# Side-chain changes in a nanobody against a probable decarboxylase

The target is a probable 4-carboxymuconolactone decarboxylase, possibly just one domain of it, and the binder is a 118-residue nanobody. Every structure and outcome here is computed, and none comes from an experiment.

Target sequence: MEHINQFEKGLENRKKVLGASHVEKSWASADEFNRPMQKLVTEYCWGEIWGDDTLPFKTRSMLNLAMLTAMSQHHELAAHVKGALTNGVTKDEIRAVLMQASVYCGVPLALAAFRVASQAISAYEADAAKA

Starting design: QVKLEESGGGLVQAGGSLRLSCAASGRTDSINYLGWFRQTPGKERELVAAIIPTLGSTHYADSVKGRFTISRDNAKSTVYLQMNSLKPEDTAVYYCAAKRFGGEYDYWGPGTQVTVSS

In silico complex, binder last:
Amino acid sequence: MEHINQFEKGLENRKKVLGASHVEKSWASADEFNRPMQKLVTEYCWGEIWGDDTLPFKTRSMLNLAMLTAMSQHHELAAHVKGALTNGVTKDEIRAVLMQASVYCGVPLALAAFRVASQAISAYEADAAKA
Amino acid sequence: QVKLEESGGGLVQAGGSLRLSCAASGRTDSINYLGWFRQTPGKERELVAAIIPTLGSTHYADSVKGRFTISRDNAKSTVYLQMNSLKPEDTAVYYCAAKRFGGEYDYWGPGTQVTVSS
Repeated sequence: MEHINQFEKGLENRKKVLGASHVEKSWASADEFNRPMQKLVTEYCWGEIWGDDTLPFKTRSMLNLAMLTAMSQHHELAAHVKGALTNGVTKDEIRAVLMQASVYCGVPLALAAFRVASQAISAYEADAAKA
Repeated sequence: QVKLEESGGGLVQAGGSLRLSCAASGRTDSINYLGWFRQTPGKERELVAAIIPTLGSTHYADSVKGRFTISRDNAKSTVYLQMNSLKPEDTAVYYCAAKRFGGEYDYWGPGTQVTVSS
């Protein structure tokens, strides 16, 4: 593994998937307490794991949607629905992932995820109007 | 890089129609939104219409709703603006533009003039 470029690679990947404004705000608000976590997320999650070509970004996004649904991590789910759209996951594919989660994780859990996903898709659509 | 090139502008009588085209080439996989802006001299560019290729969703400025339709040719990486029931106030330079999620419209075509005579 190449460690020298993991921060730069991770920053690029994170901005591509979650949006440059979102990532810049996260780093701008970082302080001495949480900066080590921001560094770990950027280098390891986004650099090493997302940077592994074994799975394309589209596939990794769909995996995250299922896992975040299962864990009821709605804040992160909203961000990753938008990331999934950016990575070419379609609305029908998002529905299919959440329907699969309903069978394996439970209907009430998936219903909550559908509400989060609907709101995130609407926000993504609204971003088209921002000049 | 992403390159955008407009065509289809010209002179038309009020009440008439025009269809603008925007050809996109280059690293088009990096763009998430495509749109049409227009600008009259001395004013800021205004968003007229936008489309999200992955969703097919569209957005229109209030001033053009019901008269303009944005669409995309999936096979040719081309975006269209069909402009019907044109009014003299639609006279402007029309620009095709592209945006990444969470960013701004950073990719611009050179523009095409649309002139609507009364």

Numbering runs sequentially along each chain and follows no antibody scheme. The starting design sits mainly on the target's last helix and tail, from I121 to A131. The binder meets this stretch with Y33 in CDR1; A50, I52, L55, S57 and H59 in CDR2; K99, F101, G102 and Y105 in CDR3; and framework residues F37 and L47. Binder F101 also reaches target L18, G19 and K82.

## Design 1: L55R

Problem: Binder L55, in CDR2, rests against target L85, I121 and E125. True or false: the L55R variant and the starting design are predicted to bind about equally?

Solution: False; the variant is predicted to bind far worse. No reliable pose emerges. A long, charged arginine probably suits the greasy surface of target L85 and I121 poorly.

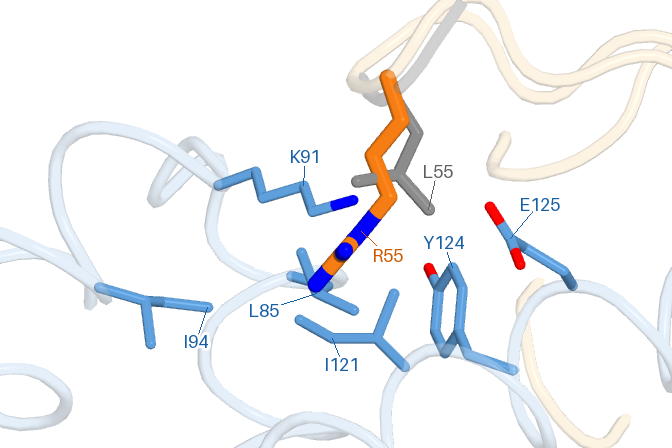
L55R laid onto the earlier pose, with the old side chain gray, the new one orange, and target residues including L85, I121 and E125 blue. The close-ups each come from a single predicted structure, whose polar contacts are dashed; the text counts only contacts that most of the models share.

## Design 2: Y105N

Problem: Binder Y105, in CDR3, hydrogen-bonds to the backbone of target A128 and lies against K130 and A131. Would Y105N be expected to disrupt binding?

Solution: Yes, predicted binding is severely disrupted, and the binder's placement becomes uncertain. Asparagine can form hydrogen bonds, but it likely lacks the reach and broad face of tyrosine.

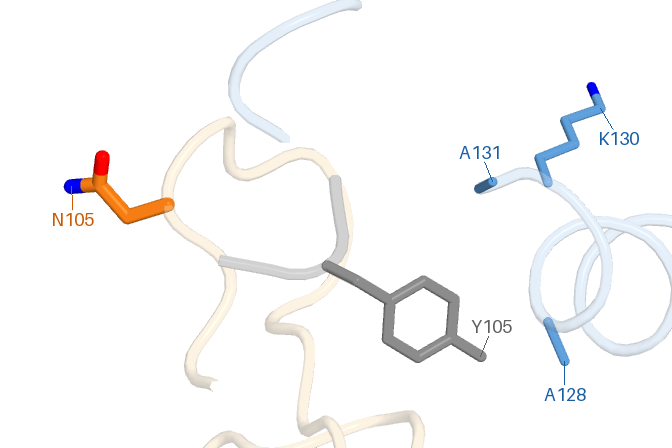
Y105N laid onto the earlier pose, with target A128, K130 and A131.

## Design 3: Y33R

Problem: In CDR1, binder Y33 contacts target Y124, D127 and A128, hydrogen-bonding to D127 and the Y124 backbone. Does Y33R render the binder less effective in the prediction?

Solution: Yes, far less effective, with no dependable pose computed. Arginine could in principle pair with target D127, so the loss suggests that the ring's fit against the helix matters more than added charge.

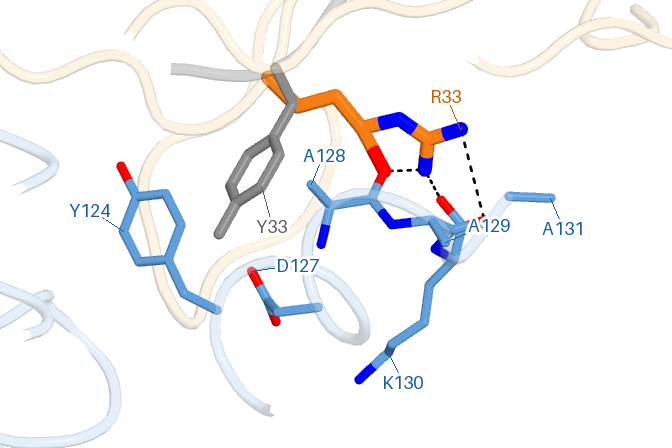
Y33R with target Y124 and D127 through A131.

## Design 4: G103E

Problem: Binder G103, in CDR3, has no lasting contact with the target. Does G103E make this a weaker predicted binder?

Solution: No, a stronger one is predicted, and it becomes the current lead. The glutamate only grazes target A20, D127 and K130. Binder E104 now meets target A131, binder F101 trades target L18 for D127, and binder K99 loses its hydrogen bond to the target K130 backbone. Replacing a flexible glycine may help by settling the loop.

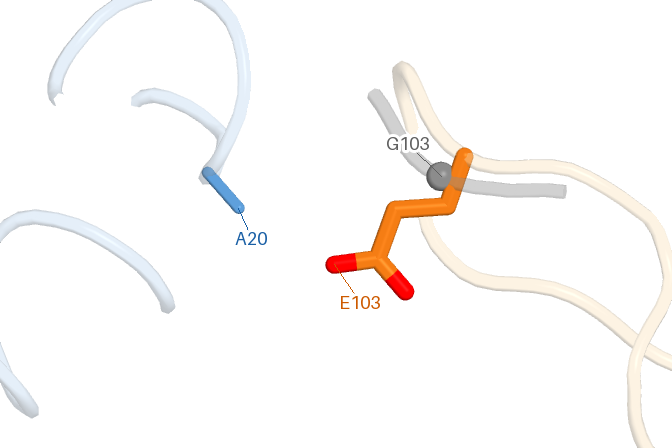
G103E with target A20.

## Design 5: T54D

Problem: Binder T54, in CDR2, leans on G88 in a target loop. Does T54D help or hurt predicted binding?

Solution: Neither; predicted binding is about the same, and the current lead keeps threonine. Aspartate just brushes target G88. Binder A50 and L55 gain contact with target A128 and Y124, respectively, while binder N32, I52 and L55 lose target T86, A128 and I121. These shifts may cancel out.

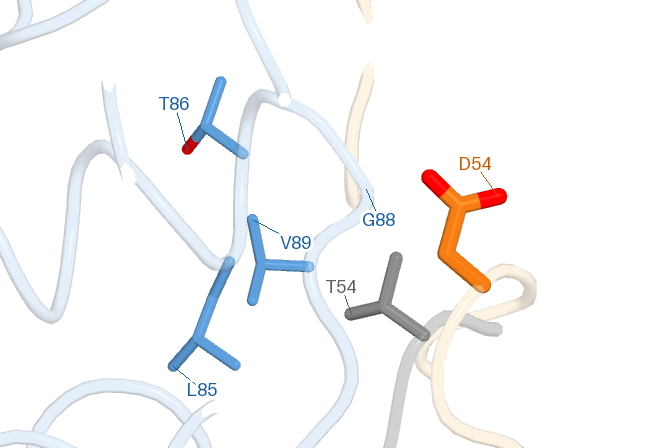
T54D with target L85, T86, G88 and V89.

## Design 6: E103D

Problem: Binder E103 skims target A20, D127 and K130. What is E103D likely to do to binding?

Solution: Likely nothing, by the prediction, so glutamate stays. Aspartate lightly touches the same target residues plus S21, and contacts elsewhere shift as in design 5. The length of the acidic side chain seems unimportant here.

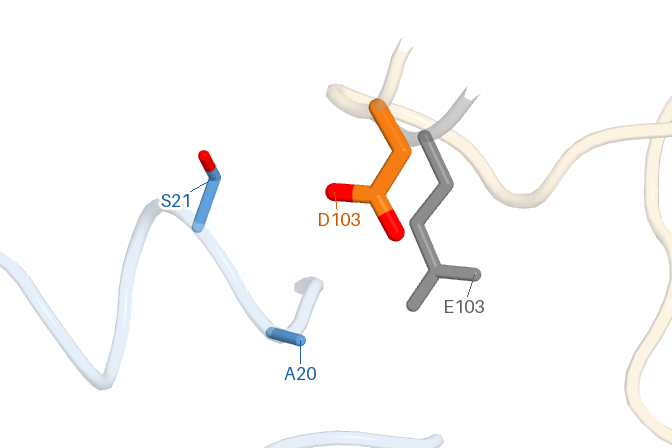
E103D with target A20 and S21.

## Design 7: Y105L

Problem: Binder Y105 still bonds to the target A128 backbone and touches K130 and A131. The claim is that Y105L and the current lead bind about equally in the model. True or false?

Solution: False; modelled binding is far worse, and the pose is unresolved. Leucine has neither ring nor hydroxyl, which suggests that hydrophobicity alone is not enough.

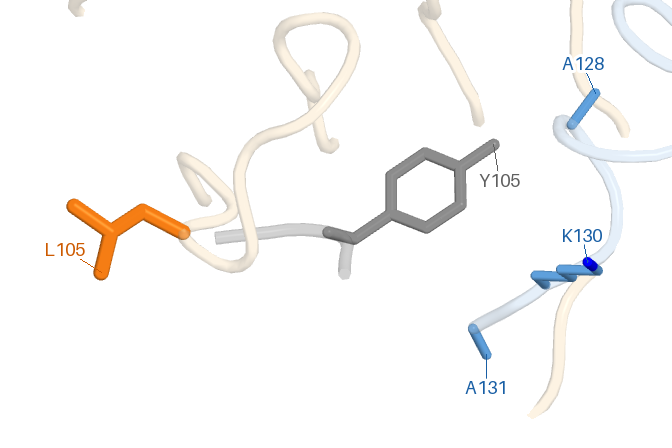
Y105L laid onto the earlier pose, with target A128, K130 and A131.

## Design 8: S30V

Problem: Binder S30, in CDR1, makes no consistent target contact. Would S30V disrupt predicted binding?

Solution: No, it enhances predicted binding, and the current lead becomes S30V+G103E. Valine makes no consistent contact either. However, binder N32 gains a hydrogen bond to the target T86 backbone, and binder T54 gains contact with target V89 and a backbone-to-backbone hydrogen bond with K91. Binder I52 loses target A128. The benefit appears indirect, perhaps from better seating of CDR1 and CDR2.

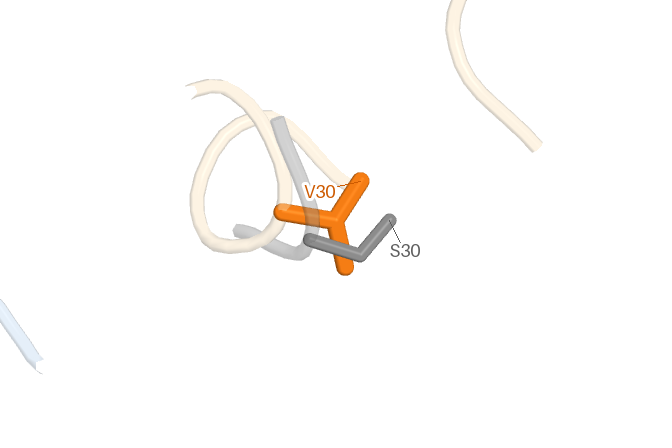
S30V, with no target residue near enough to draw.

## Design 9: Y105I

Problem: Binder Y105 now lies against target K130 and keeps its bond to the A128 backbone. Is Y105I predicted to render the binder less effective?

Solution: Yes, it is predicted to be far less effective, and no trustworthy pose results. Isoleucine's side chain cannot supply that hydrogen bond, and its branched shape is probably a poor substitute for a flat ring.

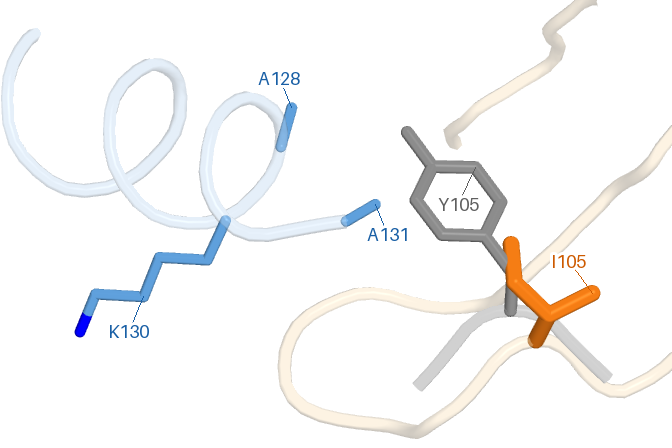
Y105I with target A128, K130 and A131.

## Design 10: K99L

Problem: Binder K99, in CDR3, presses against target D127, forming a salt bridge with its side chain and a hydrogen bond to its backbone. Does K99L make the modelled binder weaker?

Solution: Yes, far weaker in the model, which cannot place it with confidence. Leucine's side chain can make neither polar interaction, so target D127 likely loses an important partner.

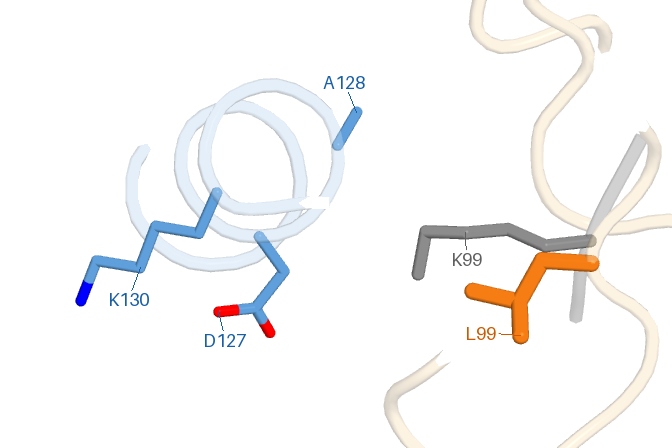
K99L with target D127, A128 and K130.

## Design 11: T54V

Problem: Binder T54 touches target G88 and V89, and its backbone hydrogen-bonds to that of target K91. Does T54V help or hurt?

Solution: It helps predicted binding, and the current lead becomes S30V+T54V+G103E. Valine nestles against target L85, G88 and T90. Binder I52 regains target A128, while binder N32 loses its hydrogen bond and close packing with target T86. Swapping a hydroxyl for a methyl preserves threonine's shape and plausibly suits the nonpolar target L85.

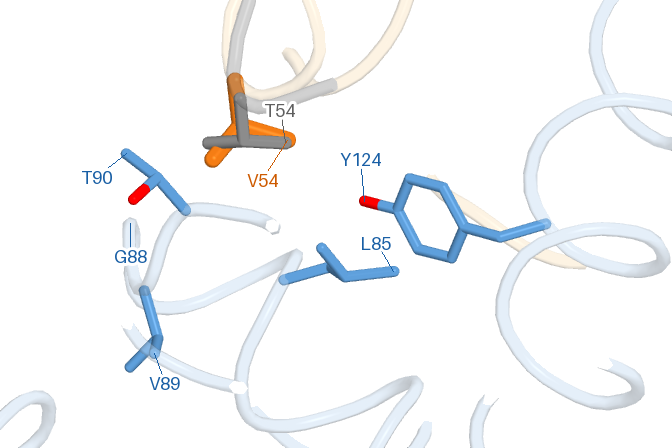
T54V with target L85, G88, V89, T90 and Y124.

## Design 12: R100L

Problem: Binder R100, in CDR3, has only a glancing contact with target D127. What is R100L likely to do to binding?

Solution: It is predicted to diminish binding greatly. Leucine finds no stable target contact, the pose shifts, and binder Y105 comes away from target K130. The arginine's slight contact does not explain so large a loss; it may support the loop's shape or attract target D127 from a distance.

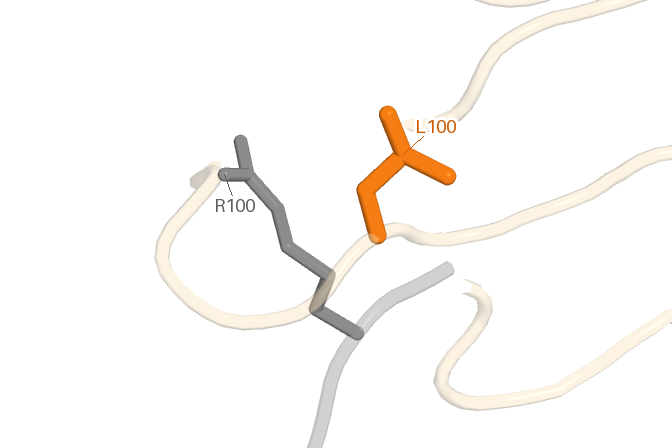
R100L with the old binder laid onto the new pose and no target residue near enough to draw.

## Design 13: V54L

Problem: Binder V54 sits against target L85, G88 and T90. True or false: V54L and the current lead are expected to bind about equally?

Solution: False; the variant is expected to bind far worse. Leucine keeps only target G88, while binder I52 and L55 lose target A128 and I121, respectively. Threonine, aspartate and valine are all smaller, so leucine's bulk may unseat CDR2.

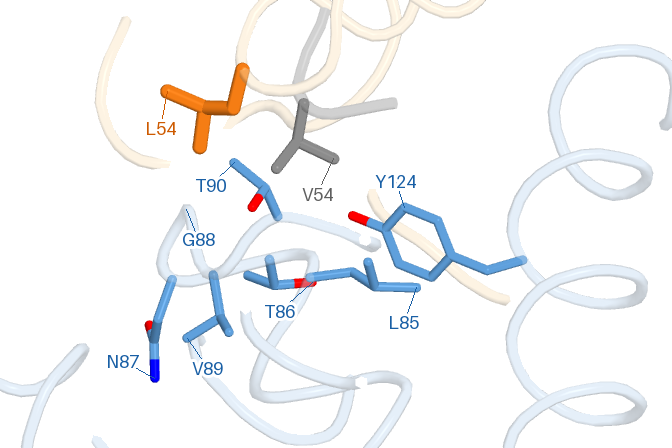
V54L with target L85 through T90 and Y124.

## Design 14: N32F

Problem: Binder N32, in CDR1, lightly touches target T86 and Y124. Would N32F disrupt modelled binding?

Solution: Yes, modelled binding is worse. The ring finds no regular partner on the target. A small polar residue may fit this edge of the interface better.

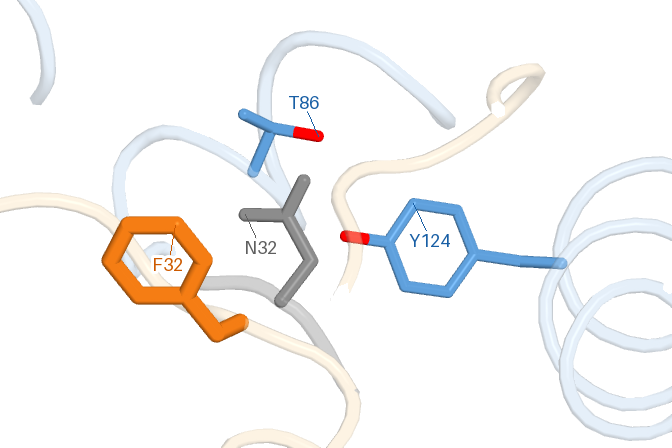
N32F with target T86 and Y124.

## Design 15: Y105D

Problem: In the current lead, binder Y105 contacts target K130 and bonds to the A128 backbone. Does Y105D render the binder less effective, as computed?

Solution: Yes, computed binding is far poorer, with no settled pose. Aspartate might attract target K130, but it is probably too short to replace the ring, and when charged it cannot donate a hydrogen bond.

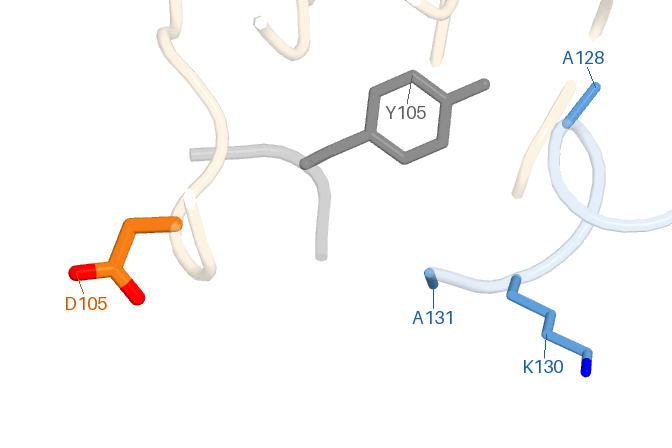
Y105D laid onto the earlier pose, with target A128, K130 and A131.

## Design 16: Y105M

Problem: Y105M puts a flexible methionine where the binder's tyrosine meets target K130 and the A128 backbone. Does it make a weaker predicted binder?

Solution: Yes, a far weaker one is predicted, and its position on the target is unclear. Length and flexibility apparently cannot stand in for a rigid ring with a hydroxyl at its tip.

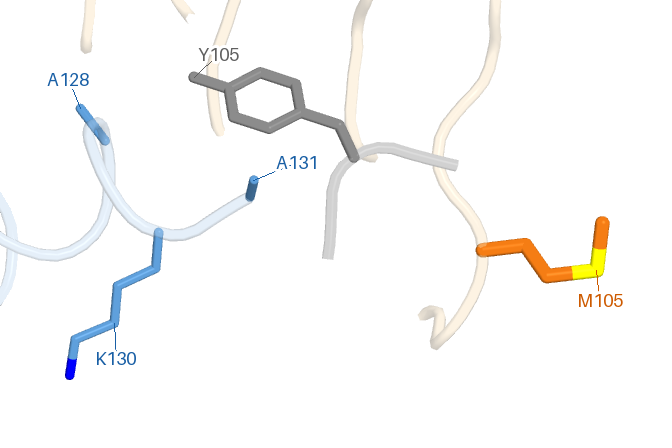
Y105M laid onto the earlier pose, with target A128, K130 and A131.

## Design 17: Y105N

Problem: Y105N is now made on top of S30V+T54V+G103E, removing the tyrosine that engages target A128 and K130. Does it help or hurt in this setting?

Solution: It hurts predicted binding badly, again leaving no reliable pose. The gains elsewhere do not seem to reduce the binder's dependence on this tyrosine.

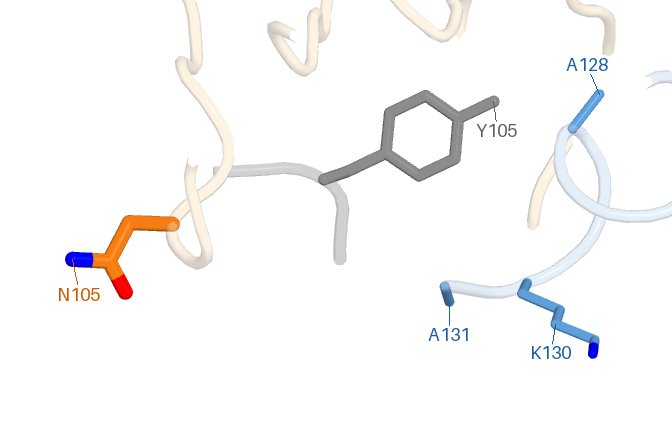
Y105N laid onto the earlier pose, with target A128, K130 and A131.

## Design 18: N32Y

Problem: Binder N32 remains in faint contact with target T86 and Y124. What is N32Y likely to do to binding?

Solution: Likely diminish it, according to the prediction. Tyrosine holds no lasting target contact, although binder V30 and I31 now meet target T86, with I31 adding a backbone-to-backbone hydrogen bond. Those gains do not explain the decline. As with phenylalanine, a large ring may fit poorly here.

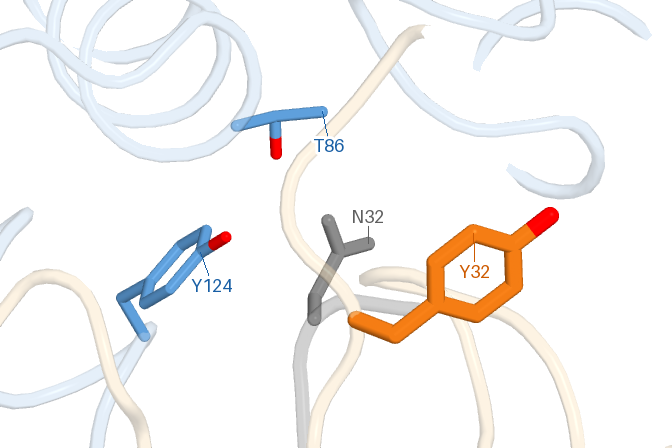
N32Y with target T86 and Y124.

## What this target wants from a binder

The best design overall is S30V+T54V+G103E. It is predicted to bind far better than the starting design, and its interface is modelled with confidence.

Final sequence: QVKLEESGGGLVQAGGSLRLSCAASGRTDVINYLGWFRQTPGKERELVAAIIPVLGSTHYADSVKGRFTISRDNAKSTVYLQMNSLKPEDTAVYYCAAKRFGEEYDYWGPGTQVTVSS

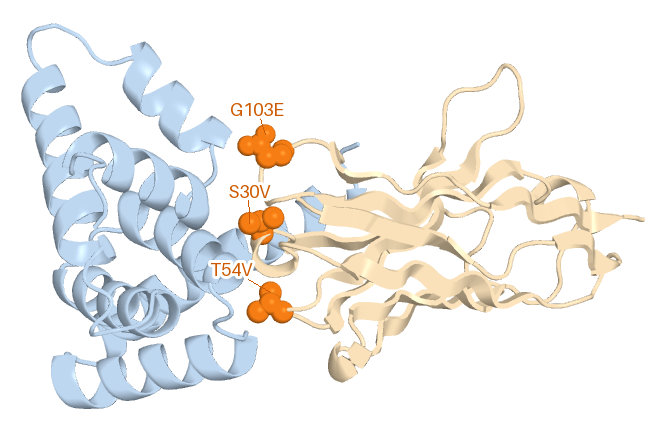
The whole final complex, with the target pale blue, the binder pale orange, and the side chains of S30V+T54V+G103E as orange spheres.

The predictions favor a binder that holds the target's last helix and tail with two tyrosines and a lysine. Binder Y33 and Y105 combine ring packing with hydrogen bonds to the target backbone at Y124 and A128, while binder K99 pairs with target D127. They also favor keeping the binder's nonpolar L55 against target L85 and I121, and its R100 despite little direct contact. Binder F37, L47, I52, S57, F101, G102 and E104 line the interface too, and binder D29 forms a salt bridge with target K16, but none of these is tested by a change.

Around that core, the predictions favor a compact valine at binder position 54, valine at 30, and either acidic residue over glycine at 103; the last two positions probably act through loop shape. They disfavor arginine at 33 or 55, leucine at 54, 99 or 100, and large aromatic rings at 32. Every replacement tried for Y105 is strongly disfavored, though none is aromatic, so the separate roles of its ring and hydroxyl remain open.